Student: The target is the putative heavy-metal chelation domain-containing protein from Methanococcales: MIDFKSELEKIATENNLLDETIEIKPVNVNLESKTIDDYPLMQGKEFLLRAFFKGDVGDAFTNNLVEFNGKLSEVIASGSNQMMIAALNSVMKHLKMVEKSEHCIKGEPEVCAKELSEFLMEEYGKEIKIGVIGYHPAIIRQMVTTFGKDNVIATDMDLDTIGRLRQGIVIMHGSMNEHLIENSDIVLSTGSTAANGSLEEILSYTKKYDKRIIFYGTTVACAAKMLNLERFCALGK

The starting nanobody is: QLQLVESGGGLVQAGGSMRLSCAASRNIDRLIFGWHRQAPGKQRELVAKIFNSYPRYADSVKGRFTISRDNTKNTVYLQMNSLKVEDTAVYYCAAVGSSRSWNYWGQGTQVTVSS

Folding the sequences together gives this model.
Amino acid sequence: MIDFKSELEKIATENNLLDETIEIKPVNVNLESKTIDDYPLMQGKEFLLRAFFKGDVGDAFTNNLVEFNGKLSEVIASGSNQMMIAALNSVMKHLKMVEKSEHCIKGEPEVCAKELSEFLMEEYGKEIKIGVIGYHPAIIRQMVTTFGKDNVIATDMDLDTIGRLRQGIVIMHGSMNEHLIENSDIVLSTGSTAANGSLEEILSYTKKYDKRIIFYGTTVACAAKMLNLERFCALGK
Amino acid sequence: QLQLVESGGGLVQAGGSMRLSCAASRNIDRLIFGWHRQAPGKQRELVAKIFNSYPRYADSVKGRFTISRDNTKNTVYLQMNSLKVEDTAVYYCAAVGSSRSWNYWGQGTQVTVSS
């Protein structure tokens, strides 16, 4: 289990930051896409929670609208994983422990997805089998486009996506993550796995089956640093 | 558990050819394999790697070395042509596991290229 509270408390204590001010609030992210209209952010199913700490920004996904302005010590006491993840991302960015902790803006998800597909093509060639954990329409569409629908498996936990045809493939329930990992050459995971507590289980399966996993996006930055995980984010800040 | 055993090394004159073999203890389908080498006094370096039928090579060996695999024999090969004295090294077969690093290693086989 990732202990965001203990890590934030440790880093804040070691760097004398407990009394420093932090602002955390929901932010609007305008995702302009002519061909994708079912991003969770565009459908109001997820919100981007942004922490502002000493001029640096850190993001986390949330299904709860929260606002906070006060001391970092109060965030630690809050018990909110989403607030602590956003705060950790901003604090770690400020301390130069991570980079690219701010979510992409207009058009950037498709560009990030294309660059990831180019990276995978260069490393593995066209015959790679890819598992995607967490519904990310730009990633899934790009992987299907580049590698073919028969080479892409995806899971999600959202009832509105599970069992549906999305981006050319049927989305499986997240209980199928072990199957996905066993039957993929590489696993791609969204930052939401860090927020929803499934990360340890996913990592145990990747170890069991000797599978490489790459986390993408900015919201996983602190978890990736804490656990020394591979992260890909071409355009995040 | 994956065990890797190299064979085929030895002494060869410059300009000659040699083929190394790497026998794996189990099915090697969909694993990434690589040949690494360590010359005297140098760091170990990746020479060639392969995923299924997709090979990649270090610039120093492109056009001279060919990596291949035979999944029915659970064996990976390195065909080395136009050998140079600077190719002298211990050659290791390795495979990638659950991390982005090489988790499984053979014991190595010596290749010596004489002038």

Tutor: The structures and effects we discuss are computed predictions rather than measurements, and real binding may differ.

Student: Numbering each chain sequentially, what happens with S to N at position 98, in the binder's CDR3?

Tutor: Predicted affinity is about the same, so the starting design remains the baseline. Serine rests against the target's D210, while asparagine only grazes the target loop of D210, K211 and R212. This spot seems to accept another small, neutral polar side chain without gaining from it.

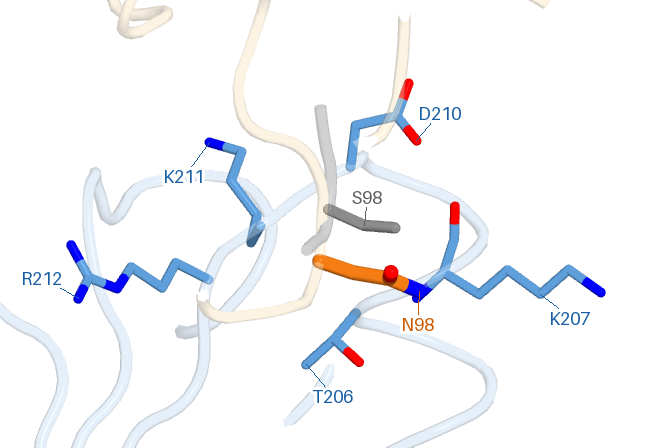
S to N at position 98, with the old side chain gray, the new one orange, and target residues including D210, K211 and R212 blue. Here and below, any dashes link polar atoms that lie close in one sampled model; the text goes by what most predictions agree on, which may be fewer bonds.

Student: What about F to W at position 51, in CDR2?

Tutor: The calculation disfavors it, and F51 stays. Phenylalanine lies against the target's Y124 and D185. The tryptophan variant cannot be placed reliably on the target, so its contacts are unknown. One possibility is that the double ring is too large for the space.

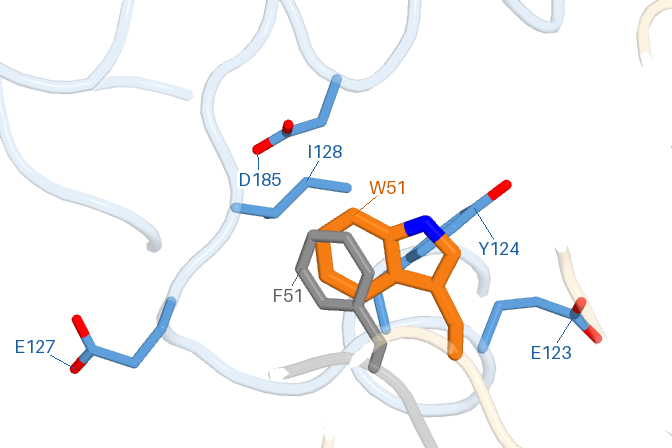
F to W at position 51, with target residues including Y124, I128 and D185.

Student: And F to K at position 51?

Tutor: That is predicted to weaken binding, so the baseline stands. Lysine could in principle pair with the target's acidic D185, but no dependable binding arrangement emerges. I would infer that a flexible, charged chain is a poor substitute for a flat ring beside the target's Y124.

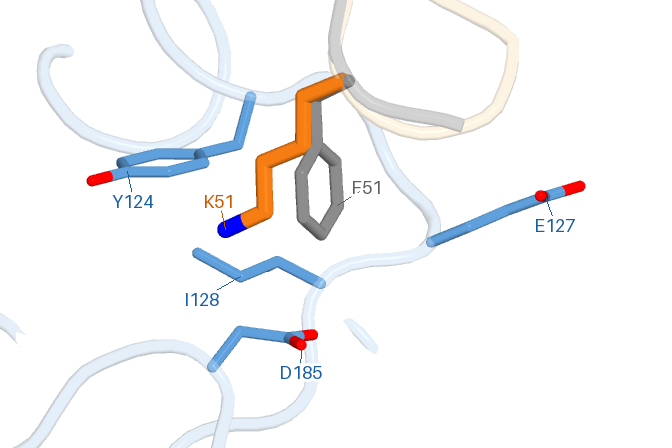
F to K at position 51, laid onto the baseline's pose, with target residues Y124, E127, I128 and D185.

Student: How does S to N at position 53, also in CDR2, fare?

Tutor: It ranks about level with the baseline and is not kept. Serine only brushes the target's E127, and asparagine makes no consistent contact. There appears to be little interaction here to lose, and the replacement adds none.

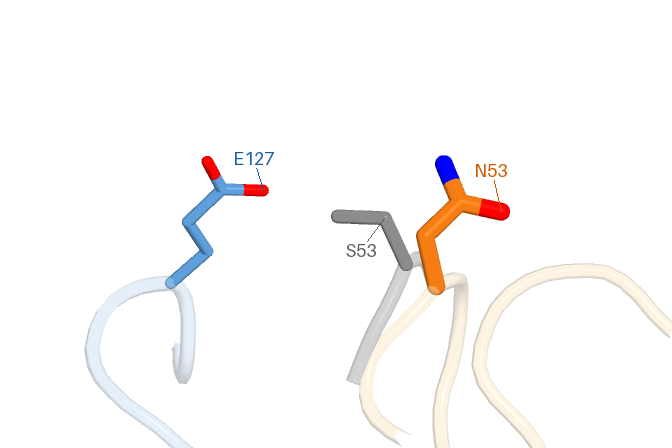
S to N at position 53, with target residue E127.

Student: What does R to P at position 100, in CDR3, do?

Tutor: The modelled interaction gets stronger, and this variant becomes the baseline. Arginine lies against the target's R212 and E230, forming a salt bridge with E230. Proline makes only glancing contact with those two and N228.

Student: How can giving up a salt bridge help?

Tutor: The contacts alone don't explain it. The binder's arginine also brings a positive charge close to the target's R212, and holding a long side chain still has a cost. Those penalties may outweigh the attraction to E230.

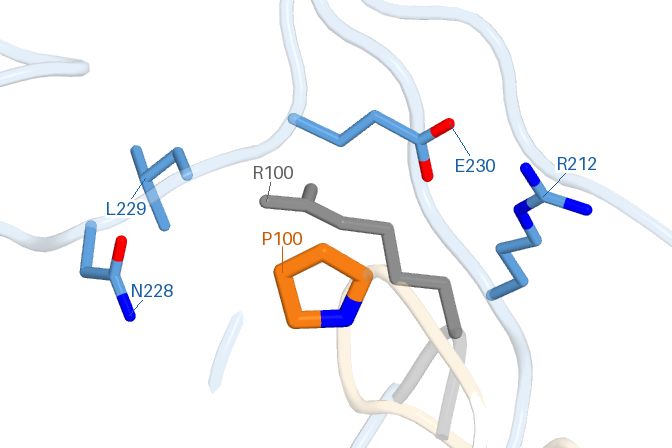
R to P at position 100, with target residues R212, N228, L229 and E230.

Student: With P100 in place, what about F to Y at position 51?

Tutor: Predicted affinity is lower, so phenylalanine is retained. Tyrosine keeps the contacts with the target's Y124 and D185 and adds a hydrogen bond to D185. Elsewhere, the binder's V96 gains contact with target R212, while the binder's R30 loses contact with target K129. The new bond may not repay the cost of stripping water from the hydroxyl and shifting the interface to accommodate it.

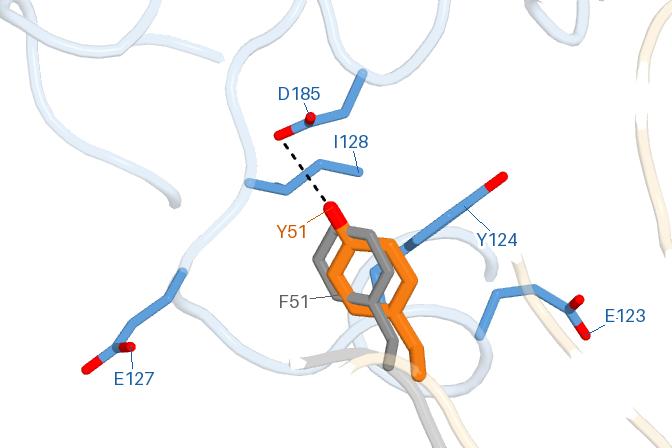
F to Y at position 51, with target residues including Y124, I128 and D185.

Student: How about Y to H at position 54, in CDR2?

Tutor: The calculation has no clear preference, and Y54 stays. Tyrosine lies along the target's E123, Y124 and G125, where a helix ends. Histidine keeps the contacts with Y124 and G125, loses the one with E123, and forms a hydrogen bond to the backbone of E122. The added polar bond may roughly offset the smaller ring surface.

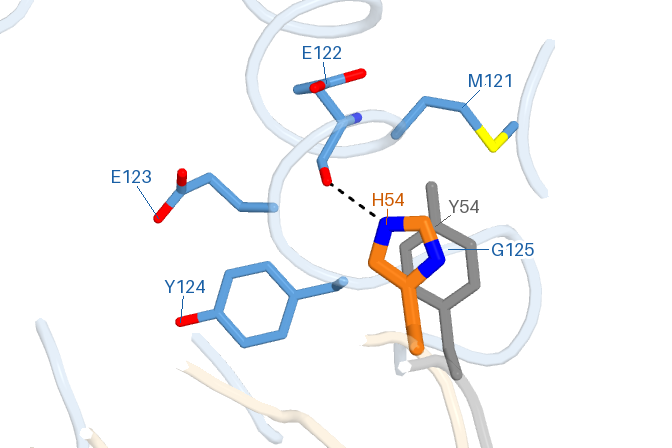
Y to H at position 54, with target residues M121 through G125.

Student: What comes of F to R at position 51?

Tutor: It ranks far lower and is set aside. Where phenylalanine has defined contacts with the target's Y124 and D185, the arginine variant has no trustworthy placement. Together with lysine, this suggests that nearby acidic residues are not enough to make a site suit a positive charge.

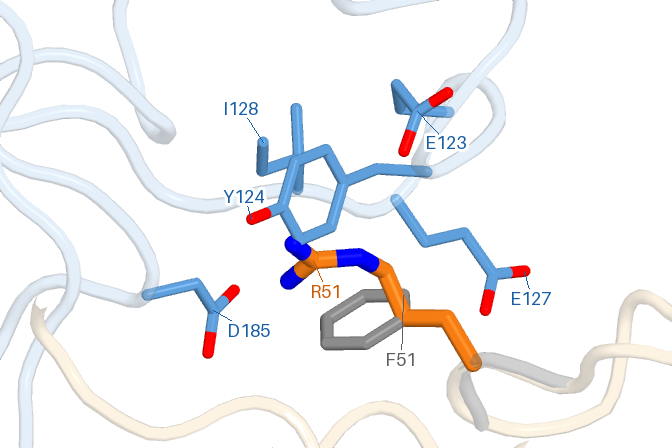
F to R at position 51, laid onto the baseline's pose, with target residues including Y124, E127 and D185.

Student: And S to D at position 98?

Tutor: This is predicted to weaken binding greatly, so S98 remains. In the current baseline, S98 touches the target's D210 and hydrogen-bonds to it through its own backbone. The aspartate variant cannot be positioned with confidence. Repulsion between neighboring carboxylates is a plausible cause, especially as asparagine, similar in size but neutral, is tolerated.

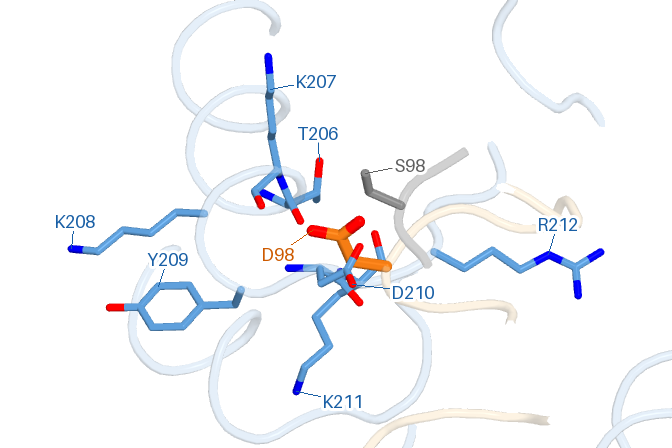
S to D at position 98, laid onto the baseline's pose, with target residues T206 through R212.

Student: What happens with F to H at position 51?

Tutor: The calculation strongly disfavors it, and the baseline is unchanged. The predicted complex is too uncertain to show what becomes of the contacts with target Y124 and D185. Histidine is aromatic but smaller and more polar than phenylalanine, so a ring alone seems insufficient.

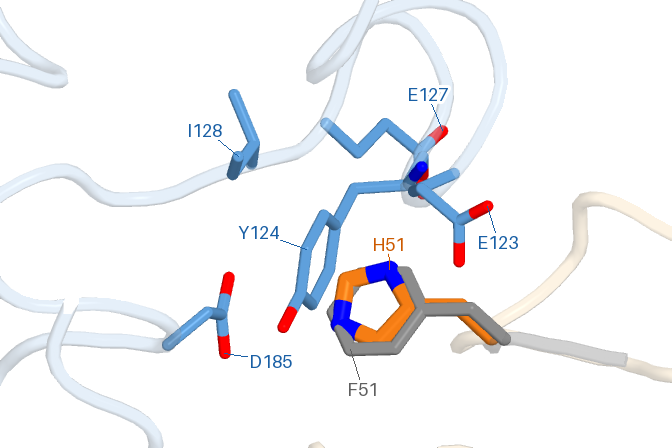
F to H at position 51, with target residues including Y124, I128 and D185.

Student: How does F to W at position 51 do now that the baseline carries P100?

Tutor: The modelled interaction gets much weaker, so F51 stays. Again, no reliable arrangement replaces phenylalanine's fit against the target's Y124 and D185. Tryptophan is disfavored with either residue at position 100, which points to a local problem of size or shape.

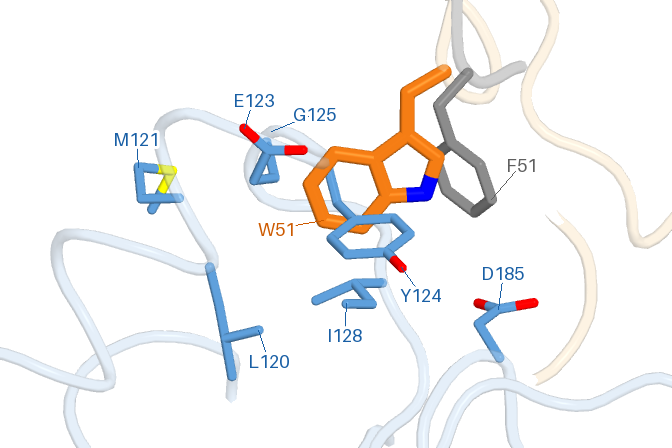
F to W at position 51, laid onto the baseline's pose, with target residues including Y124, I128 and D185.

Student: What about S to H at position 99, in CDR3?

Tutor: Predicted affinity is essentially unchanged, and the replacement is not carried forward. Neither serine nor histidine stays in contact with the target, which probably explains why the difference in size matters so little.

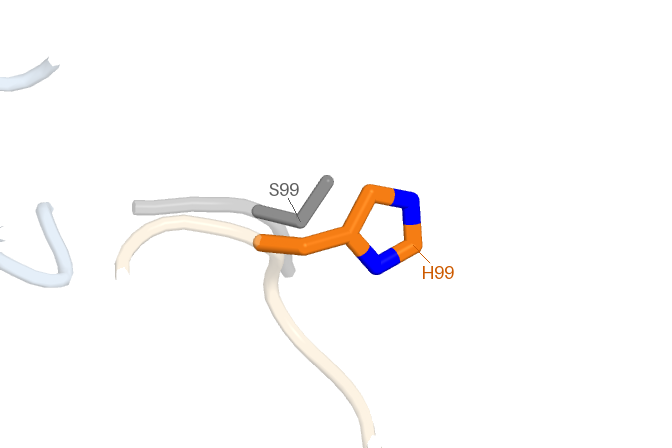
S to H at position 99, with no target residue close enough to be drawn.

Student: And P to G at position 100?

Tutor: The two rank about equally, so proline stays. Proline skims the target's R212, N228 and E230, and glycine skims R212 and E230. Since flexible glycine does as well as rigid proline, the earlier gain probably comes from removing arginine rather than from stiffening the loop.

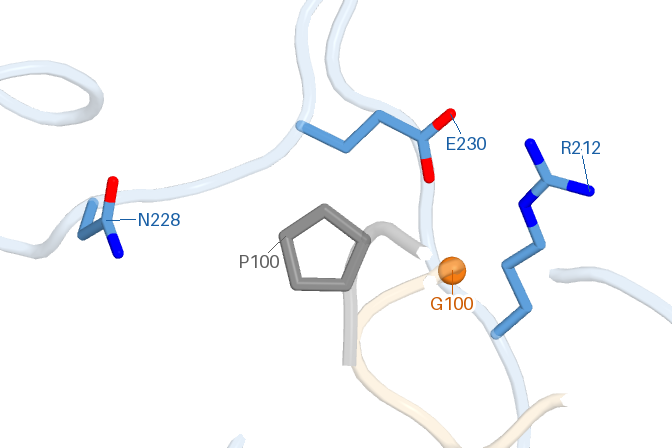
P to G at position 100, with target residues R212, N228 and E230.

Student: What does P to T at position 55, in CDR2, do?

Tutor: It is favored by the calculation, giving a new baseline with T55 and P100. Neither proline nor threonine keeps contact with the target, but their neighbors change. The binder's Y54 gains contact with target E122, while the binder's R56 loses its hydrogen bond to that residue's backbone. Removing proline's constraint may let CDR2 settle better against the helix end, though this exchange of contacts does not establish the cause.

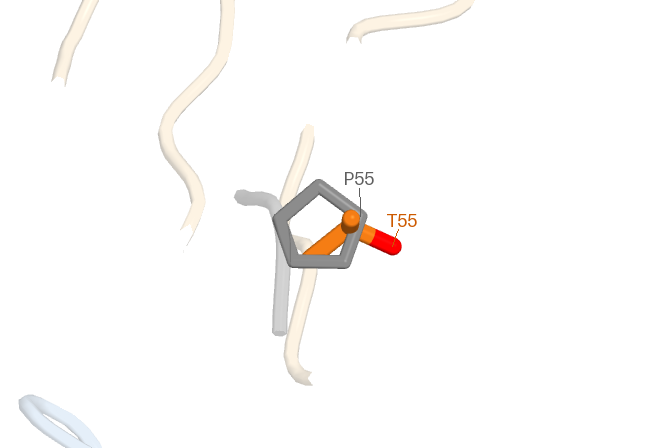
P to T at position 55, with no target residue near enough to be drawn.

Student: How does K to V at position 49, in CDR2, fare?

Tutor: Predicted affinity is far lower, and lysine is kept. K49 forms a salt bridge with the target's E123, whereas the valine variant yields no credible docking. Short, uncharged valine cannot make that pairing, so the salt bridge is likely an important anchor.

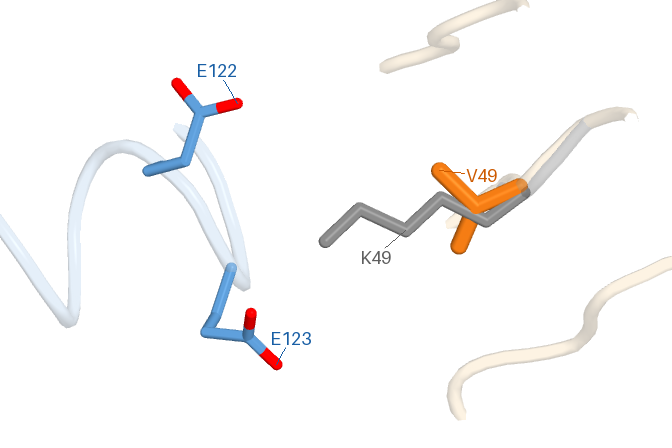
K to V at position 49, laid onto the baseline's pose, with target residues E122 and E123.

Student: What about I to L at position 32, in CDR1?

Tutor: That is predicted to strengthen binding, and L32 joins the baseline. Both side chains sit against the target's Y124, but with leucine present, the binder's F51 also reaches target I128. Leucine is the same size as isoleucine and branches farther from the backbone, which may let this hydrophobic cluster fit together more closely.

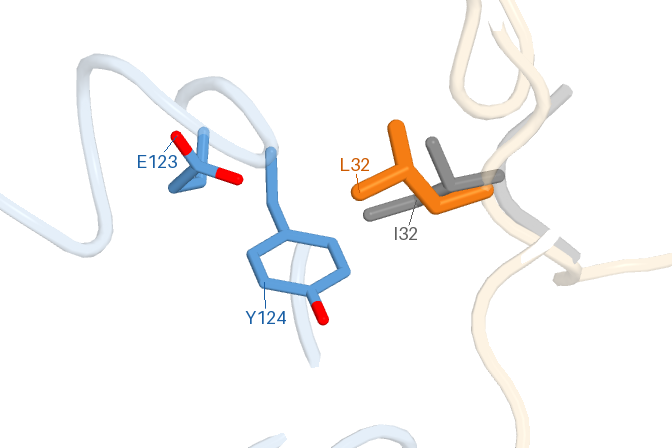
I to L at position 32, with target residues E123 and Y124.

Student: And S to N at position 98 on this baseline?

Tutor: The modelled interaction is about as strong as before, so serine stays. Asparagine preserves the backbone hydrogen bond to the target's D210 and adds close contact with D210 and K211. The binder's P100 also gains a hydrogen bond from its backbone to target R212. These additions bring no clear predicted benefit, and the contacts don't show why.

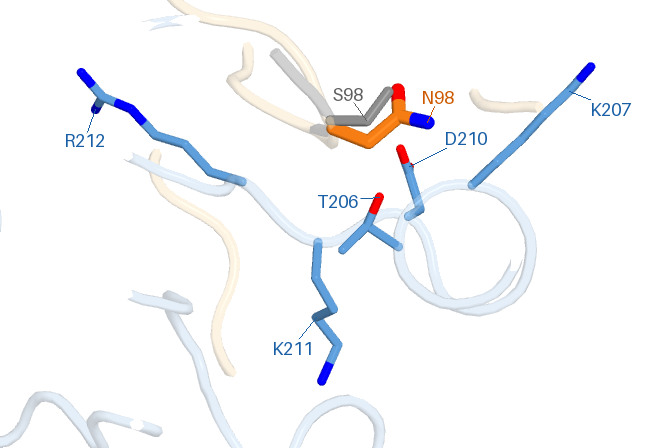
S to N at position 98, with target residues including D210, K211 and R212.

Student: Which design ranks highest overall?

Tutor: The one combining I to L at position 32, P to T at position 55 and R to P at position 100: QLQLVESGGGLVQAGGSMRLSCAASRNIDRLLFGWHRQAPGKQRELVAKIFNSYTRYADSVKGRFTISRDNTKNTVYLQMNSLKVEDTAVYYCAAVGSSPSWNYWGQGTQVTVSS

It ranks far higher than the starting design, and its interface is predicted with moderate confidence.

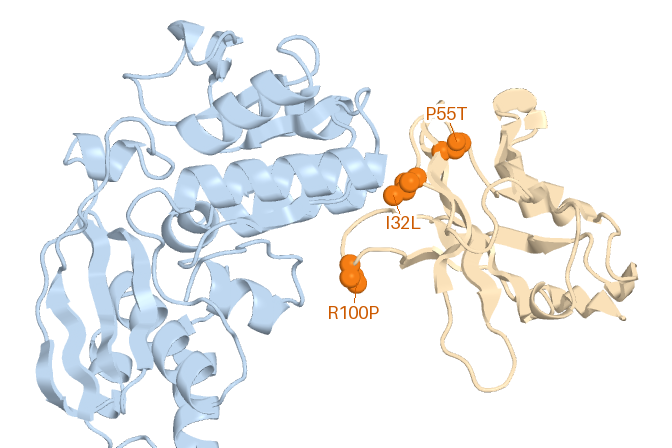
The whole final complex, with the target pale blue, the binder pale orange, and the side chains that differ from the start, L32, T55 and P100, as orange spheres.

Student: So what does this target want from a binder?

Tutor: The predictions favor a closely fitted nonpolar cluster around the target's Y124 and I128, with leucine at binder position 32 and phenylalanine at 51. Beside it, they favor lysine at 49 to pair with target E123, and either tyrosine or histidine at 54 against the helix end. Threonine is preferred to proline at 55, apparently through its effect on the loop.

In CDR3, they favor a small neutral residue at 98, next to target D210, and proline or glycine at 100. The final model also has salt bridges from binder R26 to target D210 and from binder R30 to target D185. The binder's Y104 hydrogen-bonds to target D210, and its V96 and G97 meet the target strand at R212. No variant tests those positions, so their importance is less certain. Binder positions 53 and 99 are indifferent to the replacements tried.

The calculation argues against a larger, more polar or charged residue at 51, losing the lysine at 49 to valine, aspartate at 98, and arginine at 100. An extra hydrogen bond or salt bridge is not enough to raise predicted affinity here, and the side chain that makes it seems to need to suit its surroundings as well.